# Reading a nanobody's interface with MinC

The target is the probable septum site-determining protein MinC from Peptostreptococcaceae, or a portion of it: MSADNETVELKSHNSNFILNIFTDDYKKAIDNIKQKFEKDSLLKDINVINSINAEYLGITDIQMIKDFLKKELNIDYKEKKIIKKNTKEPKKEILKEKIPKVVKADILEDDNYKTKIIKSPLRSGASVSYDGNILVIGDVNAGAELIASGSIIVLGVLRGFANAGAKGDKNAMVIANKIVATQLRIAEFIAIPPKDDKKSYSGVQMALIKEKEIEIQQIN

The starting nanobody is: EVQLLESGGGEVQPGGSLRLSCAASGFTLDGIVMSWYRQAPGKQREWVSVIMSLDFIKYAESVKGRFTISRDNAKNTLYLQMSSLRAEDTAVYYCAKNDDGIFLKSDDFVGYWGQGTLVTVKP

Predicted starting complex, target first:
């Protein structure tokens, strides 16, 4: 009765649906996929899978699973991959080489945007508007304003107002080391980020539109 | 070779209207941070209005609702439509082009000024 050995797992991460398959038995995998989508009413609205991880299945089996998903469950496979950093302790290689292969990443193409680079912090009272992306190398203080038709990237703490995608580009993002902006806008969407907490974080935060609202995600 | 030439100043009665023009040459006006400043006799120059890229517009509190900044990219010309004019609006009005696309109310980022056009609001 207790069936807590998972043969198939569906995860959601950053608007990606990831199907993890832990069996070497194709028929068992299909049965479990079918059962999982039939039992959970919340999964009935899922029509896209972005990644399949099936360590114990061959390429042919994985393709047949993709075909099963489309044919029987009306679920498209649309691959999105995010390049994940391996943080293993470095071993000194013989040479400092460029990586010869580029792993395909989750790509937001930005063919029409130029980037304005501001090599200083923006103090209170400063306003910048640009038809393209804005990159600030420094903090953006609480009385400052950034308005971009594309994305806004702050190498520092974003305390001021930021309006990305100001012409309606819903793919625009706001990226900073910490987002504590007085207000964020991406296209027609508006959010007020949480106030700064006391927890010490180092890394990058990304604001993007997900499911008709602005979501702020910790990147690393 | 950047030049800014203001025109349209003159005398007007209180409550009247004027339209200032700033003809730009040596650069394309589209997408450039452009401002109007004014200097009354014996006073320091003060900011009036700015139009930024994406046509984001700001006004000094003293002129909100009475003045309208705009630009015509085909004529490479900046405008300031002034209405409901008051005696305190009497000043030389200057067109300004900002460097680097950053706006501050202080003129720290103004790279080029016009020669100015006088607006006199008579009692």
């Amino acid at each position: 009765m207790s069936a807590d050995n998972e043969t198939v797992e569906l995860k959601s991460h950053n608007s990606n649906f990831i199907l993890n398959i832990f069996t070497d038995d194709y028929k068992k995998a299909i049965d479990n996929i079918k059962q999982k989508f039939e039992k959970d009413s919340l999964l009935k609205d899922i029509n896209v899978i972005n990644s399949i991880n099936a360590e114990y299945l061959g390429i042919t089996d994985i393709q047949m699973i993709k075909d099963f998903l489309k044919k029987e469950l009306n679920i498209d496979y649309k691959e999105k991959k995010i390049i994940k950093k391996n943080t293993k302790e470095p071993k000194k290689e013989i040479l400092k080489e460029k990586i010869p292969k580029v792993v395909k990443a989750d790509i937001l193409e930005d063919d029409n945007y130029k980037t304005k680079i501001i090599k200083s912090p923006l103090r209170s009272g400063a306003s910048v508007s640009y038809d393209g992306n804005i990159l600030v190398i420094g903090d953006v203080n609480a009385g400052a304003e950034l308005i971009a038709s594309g994305s806004i990237i702050v190498l520092g703490v974003l305390r001021g107002f930021a309006n990305a995608g100001a012409k309606g580009d819903k793919n625009a993002m706001v990226i900073a080391n910490k987002i504590v902006a007085t207000q964020l806008r991406i296209a027609e969407f508006i959010a007020i980020p949480p106030k700064d907490d006391k927890k010490s974080y180092s890394g990058v935060q990304m604001a993007l539109i997900k499911e008709k609202e602005i979501e702020i995600q910790q990147i690393n | 070779e950047v030049q800014l030439l203001e025109s349209g100043g003159g005398e007007v009665q209180p409550g009247g209207s004027l339209r200032l023009s700033c003809a730009a040459s040596g650069f394309t006006l589209d997408g450039i941070v452009m401002s109007w400043y004014r200097q009354a006799p014996g006073k320091q120059r003060e900011w009036v209005s700015v139009i930024m890229s994406l046509d984001f517009i700001k006004y000094a509190e003293s002129v909100k609702g009475r003045f309208t900044i705009s630009r015509d990219n085909a004529k490479n010309t900046l405008y300031l439509q002034m209405s409901s004019l008051r005696a305190e609006d009497t000043a030389v009005y200057y067109c300004a082009k900002n460097d680097d696309g950053i706006f501050l109310k202080s003129d720290d980022f103004v790279g080029y000024w016009g020669q100015g056009t006088l607006v006199t609001v008579k009692p």

The site spans target strands that include Ser127 to Tyr130, Glu145 and Ile147, along with neighboring loops. The nanobody's CDR2 loop lies against target Ser129, Tyr130 and Ile147, while its CDR3 loop meets the stretch from Arg123 to Val128. Numbering is sequential along each chain and follows no antibody scheme.

All structures and outcomes here come from comparing computed models, and none is measured.

## Round 1: Phe56 to Tyr

Problem: What does adding a hydroxyl to this CDR2 ring do?

Solution: The calculation favors Phe56 to Tyr, which enters the working design, the best variant so far. The ring still rests on target Ile147, and now also touches Ser129 and hydrogen-bonds to Glu145. The hydroxyl probably suits the polar rim of this hydrophobic spot. Elsewhere, binder Lys58 gains a hydrogen bond to target Ser127, while binder Asp100 loses its backbone bond to target Lys116.

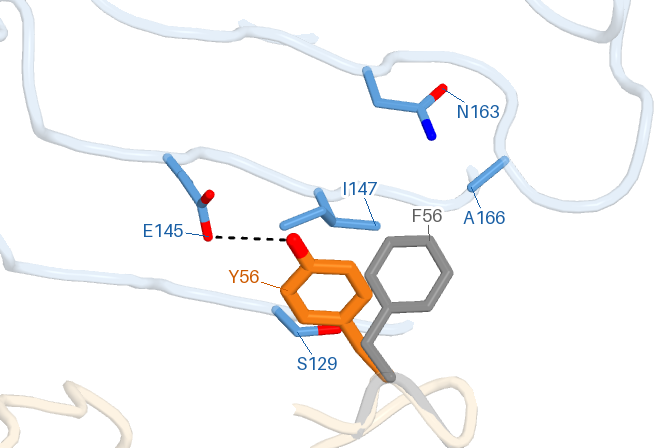
Phe56 to Tyr, with the old side chain gray, the new one orange, and target residues including Ser129, Glu145 and Ile147 blue. Here and below, any dashes link polar atoms that lie close in one sampled model; the text goes by what most predictions agree on, which may be fewer bonds.

## Round 2: Leu54 to Ile

Problem: Does it matter where this CDR2 side chain branches?

Solution: Leu54 to Ile is disfavored, so leucine stays. Both isomers touch target Asp131, Ile147, Ala148 and Lys167, but only leucine reaches Tyr130 and Ser149. Branching next to the backbone seems to fit this broad patch less well.

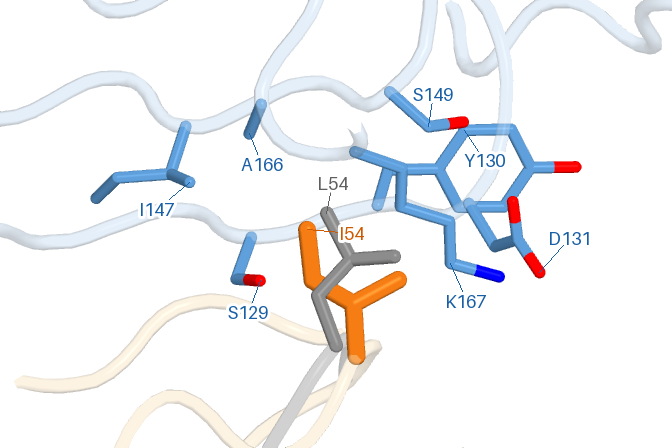
Leu54 to Ile among target residues including Tyr130, Asp131, Ile147 and Ser149.

## Round 3: Phe103 to Tyr

Problem: How does an added hydroxyl fare on this ring in CDR3?

Solution: The calculation disfavors Phe103 to Tyr, and it is set aside. The backbone pairing with target Ser127 survives. Binder Lys58 loses its hydrogen bond to that serine, while binder Asp100 regains its bond to target Lys116. This trade does not clearly explain the result.

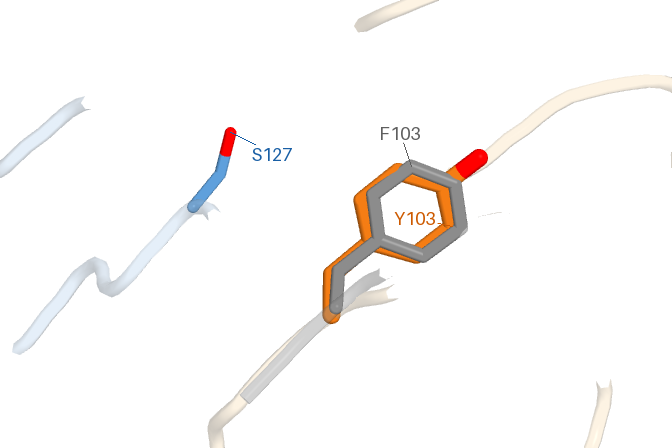
Phe103 to Tyr beside target Ser127.

## Round 4: Met52 to Ser

Problem: What follows when a long CDR2 side chain becomes short and polar?

Solution: Met52 to Ser is strongly disfavored, and methionine remains. It lies across target Ser127 and Ser129, whereas the serine variant cannot be placed reliably on the target. Methionine's length may be needed to cover this strand.

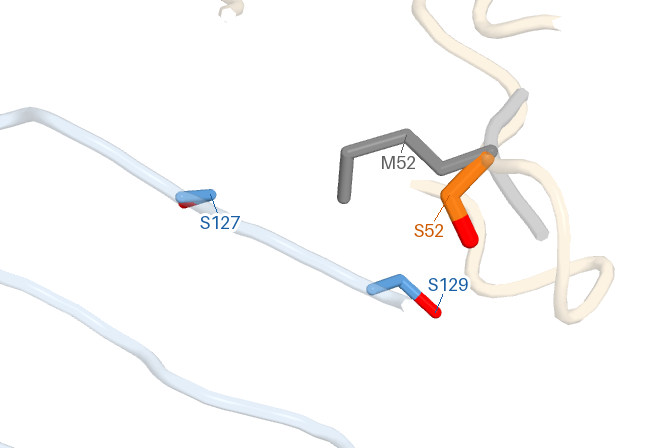
Met52 to Ser, overlaid on the earlier design's pose, with target Ser127 and Ser129.

## Round 5: Ser53 to Thr

Problem: What is the effect of an extra methyl group at this CDR2 position?

Solution: Ser53 to Thr is disfavored and is not kept. Serine sits against target Ser129 and hydrogen-bonds to the backbone of Asp131. Threonine gives up both interactions, retains the backbone bond to Ser129, and forms new hydrogen bonds with Ser129 and Tyr130. The nanobody also shifts, suggesting that the branched side chain does not fit the original arrangement.

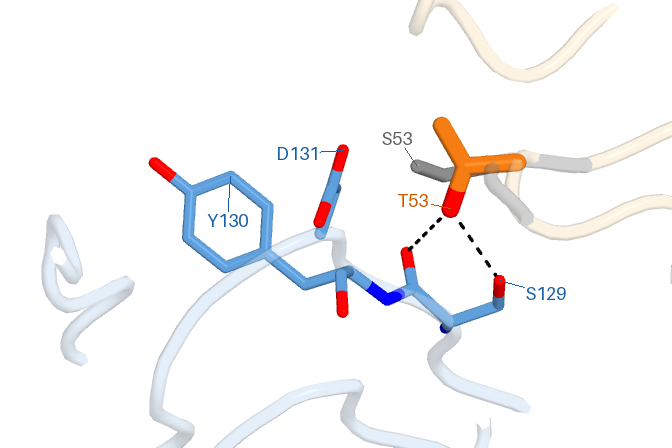
Ser53 to Thr with target Ser129, Tyr130 and Asp131.

## Round 6: Phe103 to His

Problem: How does a smaller, more polar ring compare in CDR3?

Solution: The calculation disfavors Phe103 to His, leaving the working design unchanged. The backbone pairing with target Ser127 disappears, and histidine instead bonds to the backbone of Ser124 and leans on Gly125 and Ala126. In CDR2, Ser53 rearranges its hydrogen bonds and Leu54 parts from target Lys167. The new loop contacts apparently fail to repay these losses.

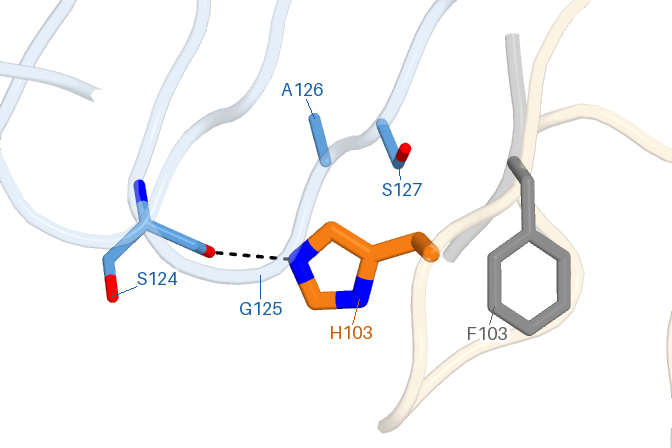
Phe103 to His with target Ser124, Gly125, Ala126 and Ser127.

## Round 7: Lys58 to Asn

Problem: What happens when a shorter, neutral amide replaces this CDR2 charge?

Solution: Lys58 to Asn is disfavored by a wide margin, so lysine is retained. Lysine forms a salt bridge with target Glu145 and a hydrogen bond with Ser127. With asparagine, the model finds no trustworthy arrangement of the complex, plausibly because both charge and reach are gone.

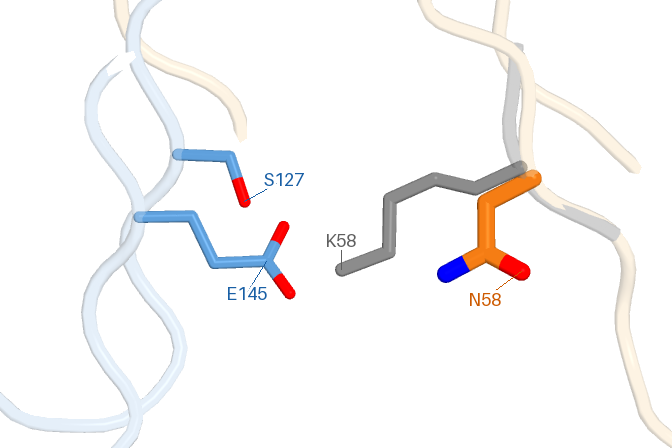
Lys58 to Asn with target Ser127 and Glu145.

## Round 8: Ser53 to Ala

Problem: What does removing this CDR2 hydroxyl do?

Solution: Ser53 to Ala is favored and joins the working design. The hydrogen bond to target Asp131 goes, but alanine keeps the backbone bond and packing at Ser129 and also touches Tyr130. Taken with the threonine result, this suggests that a compact fit matters more here than side-chain hydrogen bonds.

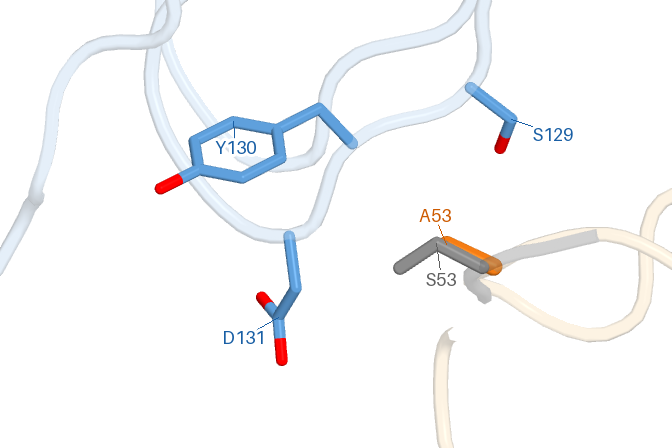
Ser53 to Ala with target Ser129, Tyr130 and Asp131.

## Round 9: Phe103 to His

Problem: With Ala53 in the binder, how does histidine fare in CDR3?

Solution: This time the calculation strongly disfavors Phe103 to His, and phenylalanine stays. Phenylalanine now both pairs with the backbone of target Ser127 and presses against that residue, while histidine only grazes Gly125, Ala126 and Ser127. Binder Leu104 also loses target Gly125, so this part of CDR3 appears to loosen.

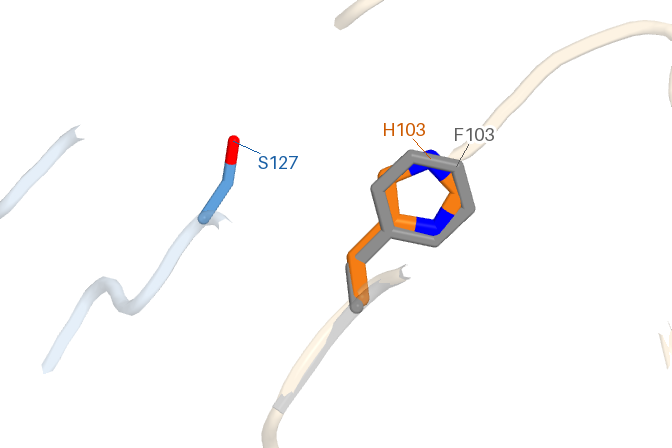
Phe103 to His beside target Ser127.

## Round 10: Gly101 to Val

Problem: What comes of giving this CDR3 glycine a branched side chain?

Solution: The calculation favors Gly101 to Val, and the substitution is carried forward. Glycine hardly meets target Lys116, Ser127 and Val128, whereas valine settles against Lys116 and Val128. Its methyl groups probably fill vacant space, and both a valine and the hydrocarbon stem of a lysine are suitable nonpolar partners.

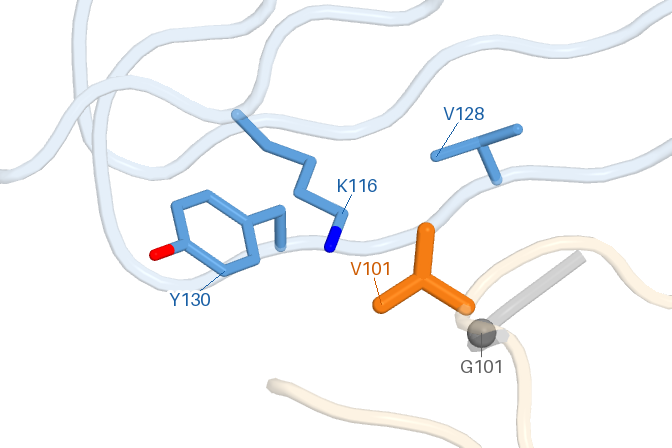
Gly101 to Val with target Lys116, Val128 and Tyr130.

## Round 11: Leu54 to Val

Problem: How does a smaller hydrophobic residue serve at this CDR2 position?

Solution: Leu54 to Val is disfavored and dropped. Valine holds on to target Asp131 and Lys167 and picks up Ala166, but loses Tyr130, Ile147, Ala148 and Ser149. As with isoleucine, a side chain that branches early seems unable to span the patch.

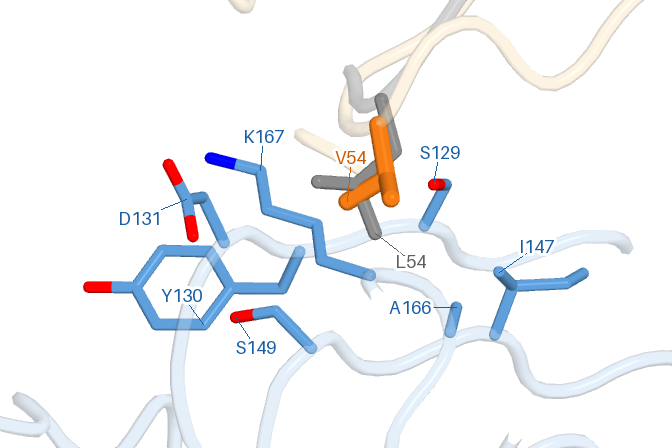
Leu54 to Val among target residues including Tyr130, Asp131, Ala166 and Lys167.

## Round 12: Phe103 to Tyr

Problem: With binder Ala53 and Val101 present, what does tyrosine do in CDR3?

Solution: Phe103 to Tyr is now heavily disfavored, and the working design stands. Backbone pairing with target Ser127 persists, but the packing against it is lost, and binder Val101 separates from target Val128. Accommodating the hydroxyl may disturb neighboring contacts, although these changes only partly explain so large an effect.

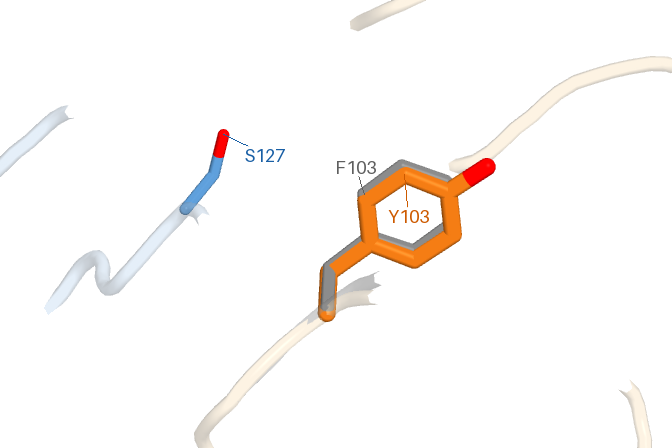
Phe103 to Tyr next to target Ser127.

## Round 13: Leu104 to Val

Problem: What does shortening this CDR3 side chain change?

Solution: The calculation disfavors Leu104 to Val, so leucine is kept. Leucine covers target Gly125 and Ala126, while valine meets only Ala126. Because glycine has no side chain to offer, a partner probably needs extra length to reach it.

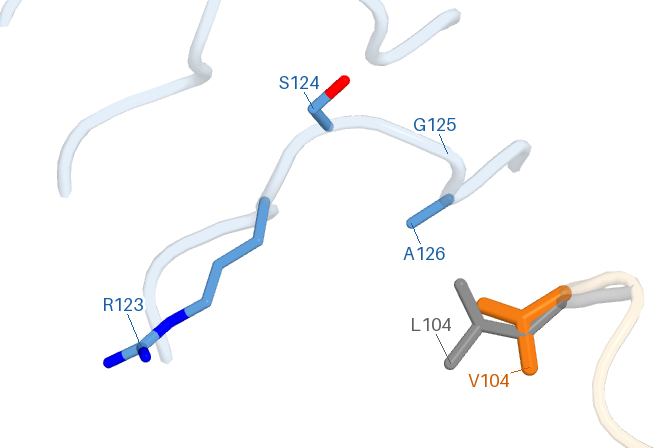
Leu104 to Val with target Arg123, Ser124, Gly125 and Ala126.

## Round 14: Ile102 to Glu

Problem: How does a negative charge fare at this CDR3 position?

Solution: Ile102 to Glu is disfavored, and isoleucine remains. Isoleucine nestles against target Leu122 and Val128. Glutamate keeps Val128 but exchanges Leu122 for Ala126, while binder Val101 gains contact with target Tyr130. A carboxylate likely pays a price for shedding water beside these nonpolar residues.

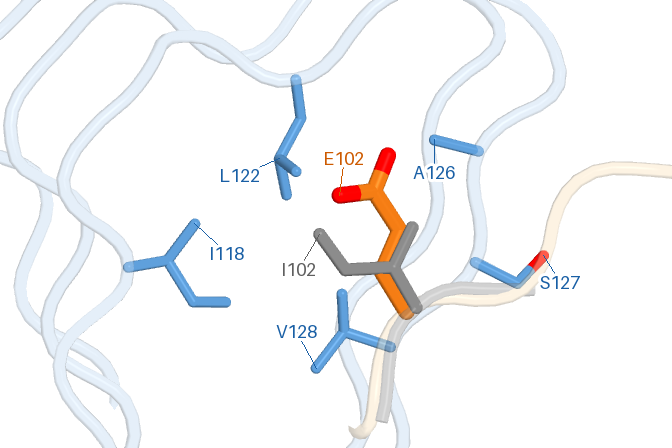
Ile102 to Glu among target residues including Leu122, Ala126 and Val128.

## The resulting design

The best design overall combines Ser53 to Ala, Phe56 to Tyr and Gly101 to Val. The calculation strongly favors it over the start and predicts its interface with confidence.

Its sequence is: EVQLLESGGGEVQPGGSLRLSCAASGFTLDGIVMSWYRQAPGKQREWVSVIMALDYIKYAESVKGRFTISRDNAKNTLYLQMSSLRAEDTAVYYCAKNDDVIFLKSDDFVGYWGQGTLVTVKP

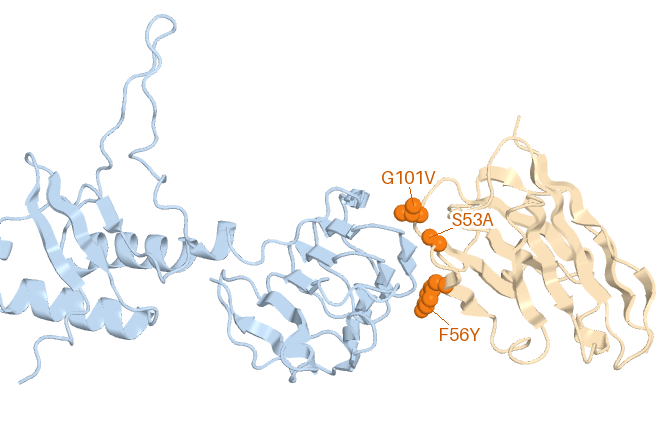
The whole final complex, with the target pale blue, the binder pale orange, and side chains that differ from the start as orange spheres.

## What this target wants from a binder

In CDR2, the predictions favor a long methionine at 52 over target Ser127 to Ser129, a small alanine at 53, and a leucine at 54 spanning the patch around target Tyr130 and Ile147. Polar groups suit positions beside target Glu145, which takes a hydrogen bond from binder Tyr56 and a salt bridge from binder Lys58.

In CDR3, they favor a hydrophobic run. Val101 meets target Lys116 and Val128, Ile102 meets target Leu122 and Val128, Phe103 pairs its backbone with target Ser127, and Leu104 covers target Gly125 and Ala126.

The predictions weigh most heavily against serine at 52, asparagine at 58 and, in the later designs, a polar ring at 103. They also argue against early branching at 53, 54 and 104, and against a negative charge at 102. Overall, they favor side chains sized to cover the target's strands and loops while preserving the backbone hydrogen bonds to its Ser127 and Ser129.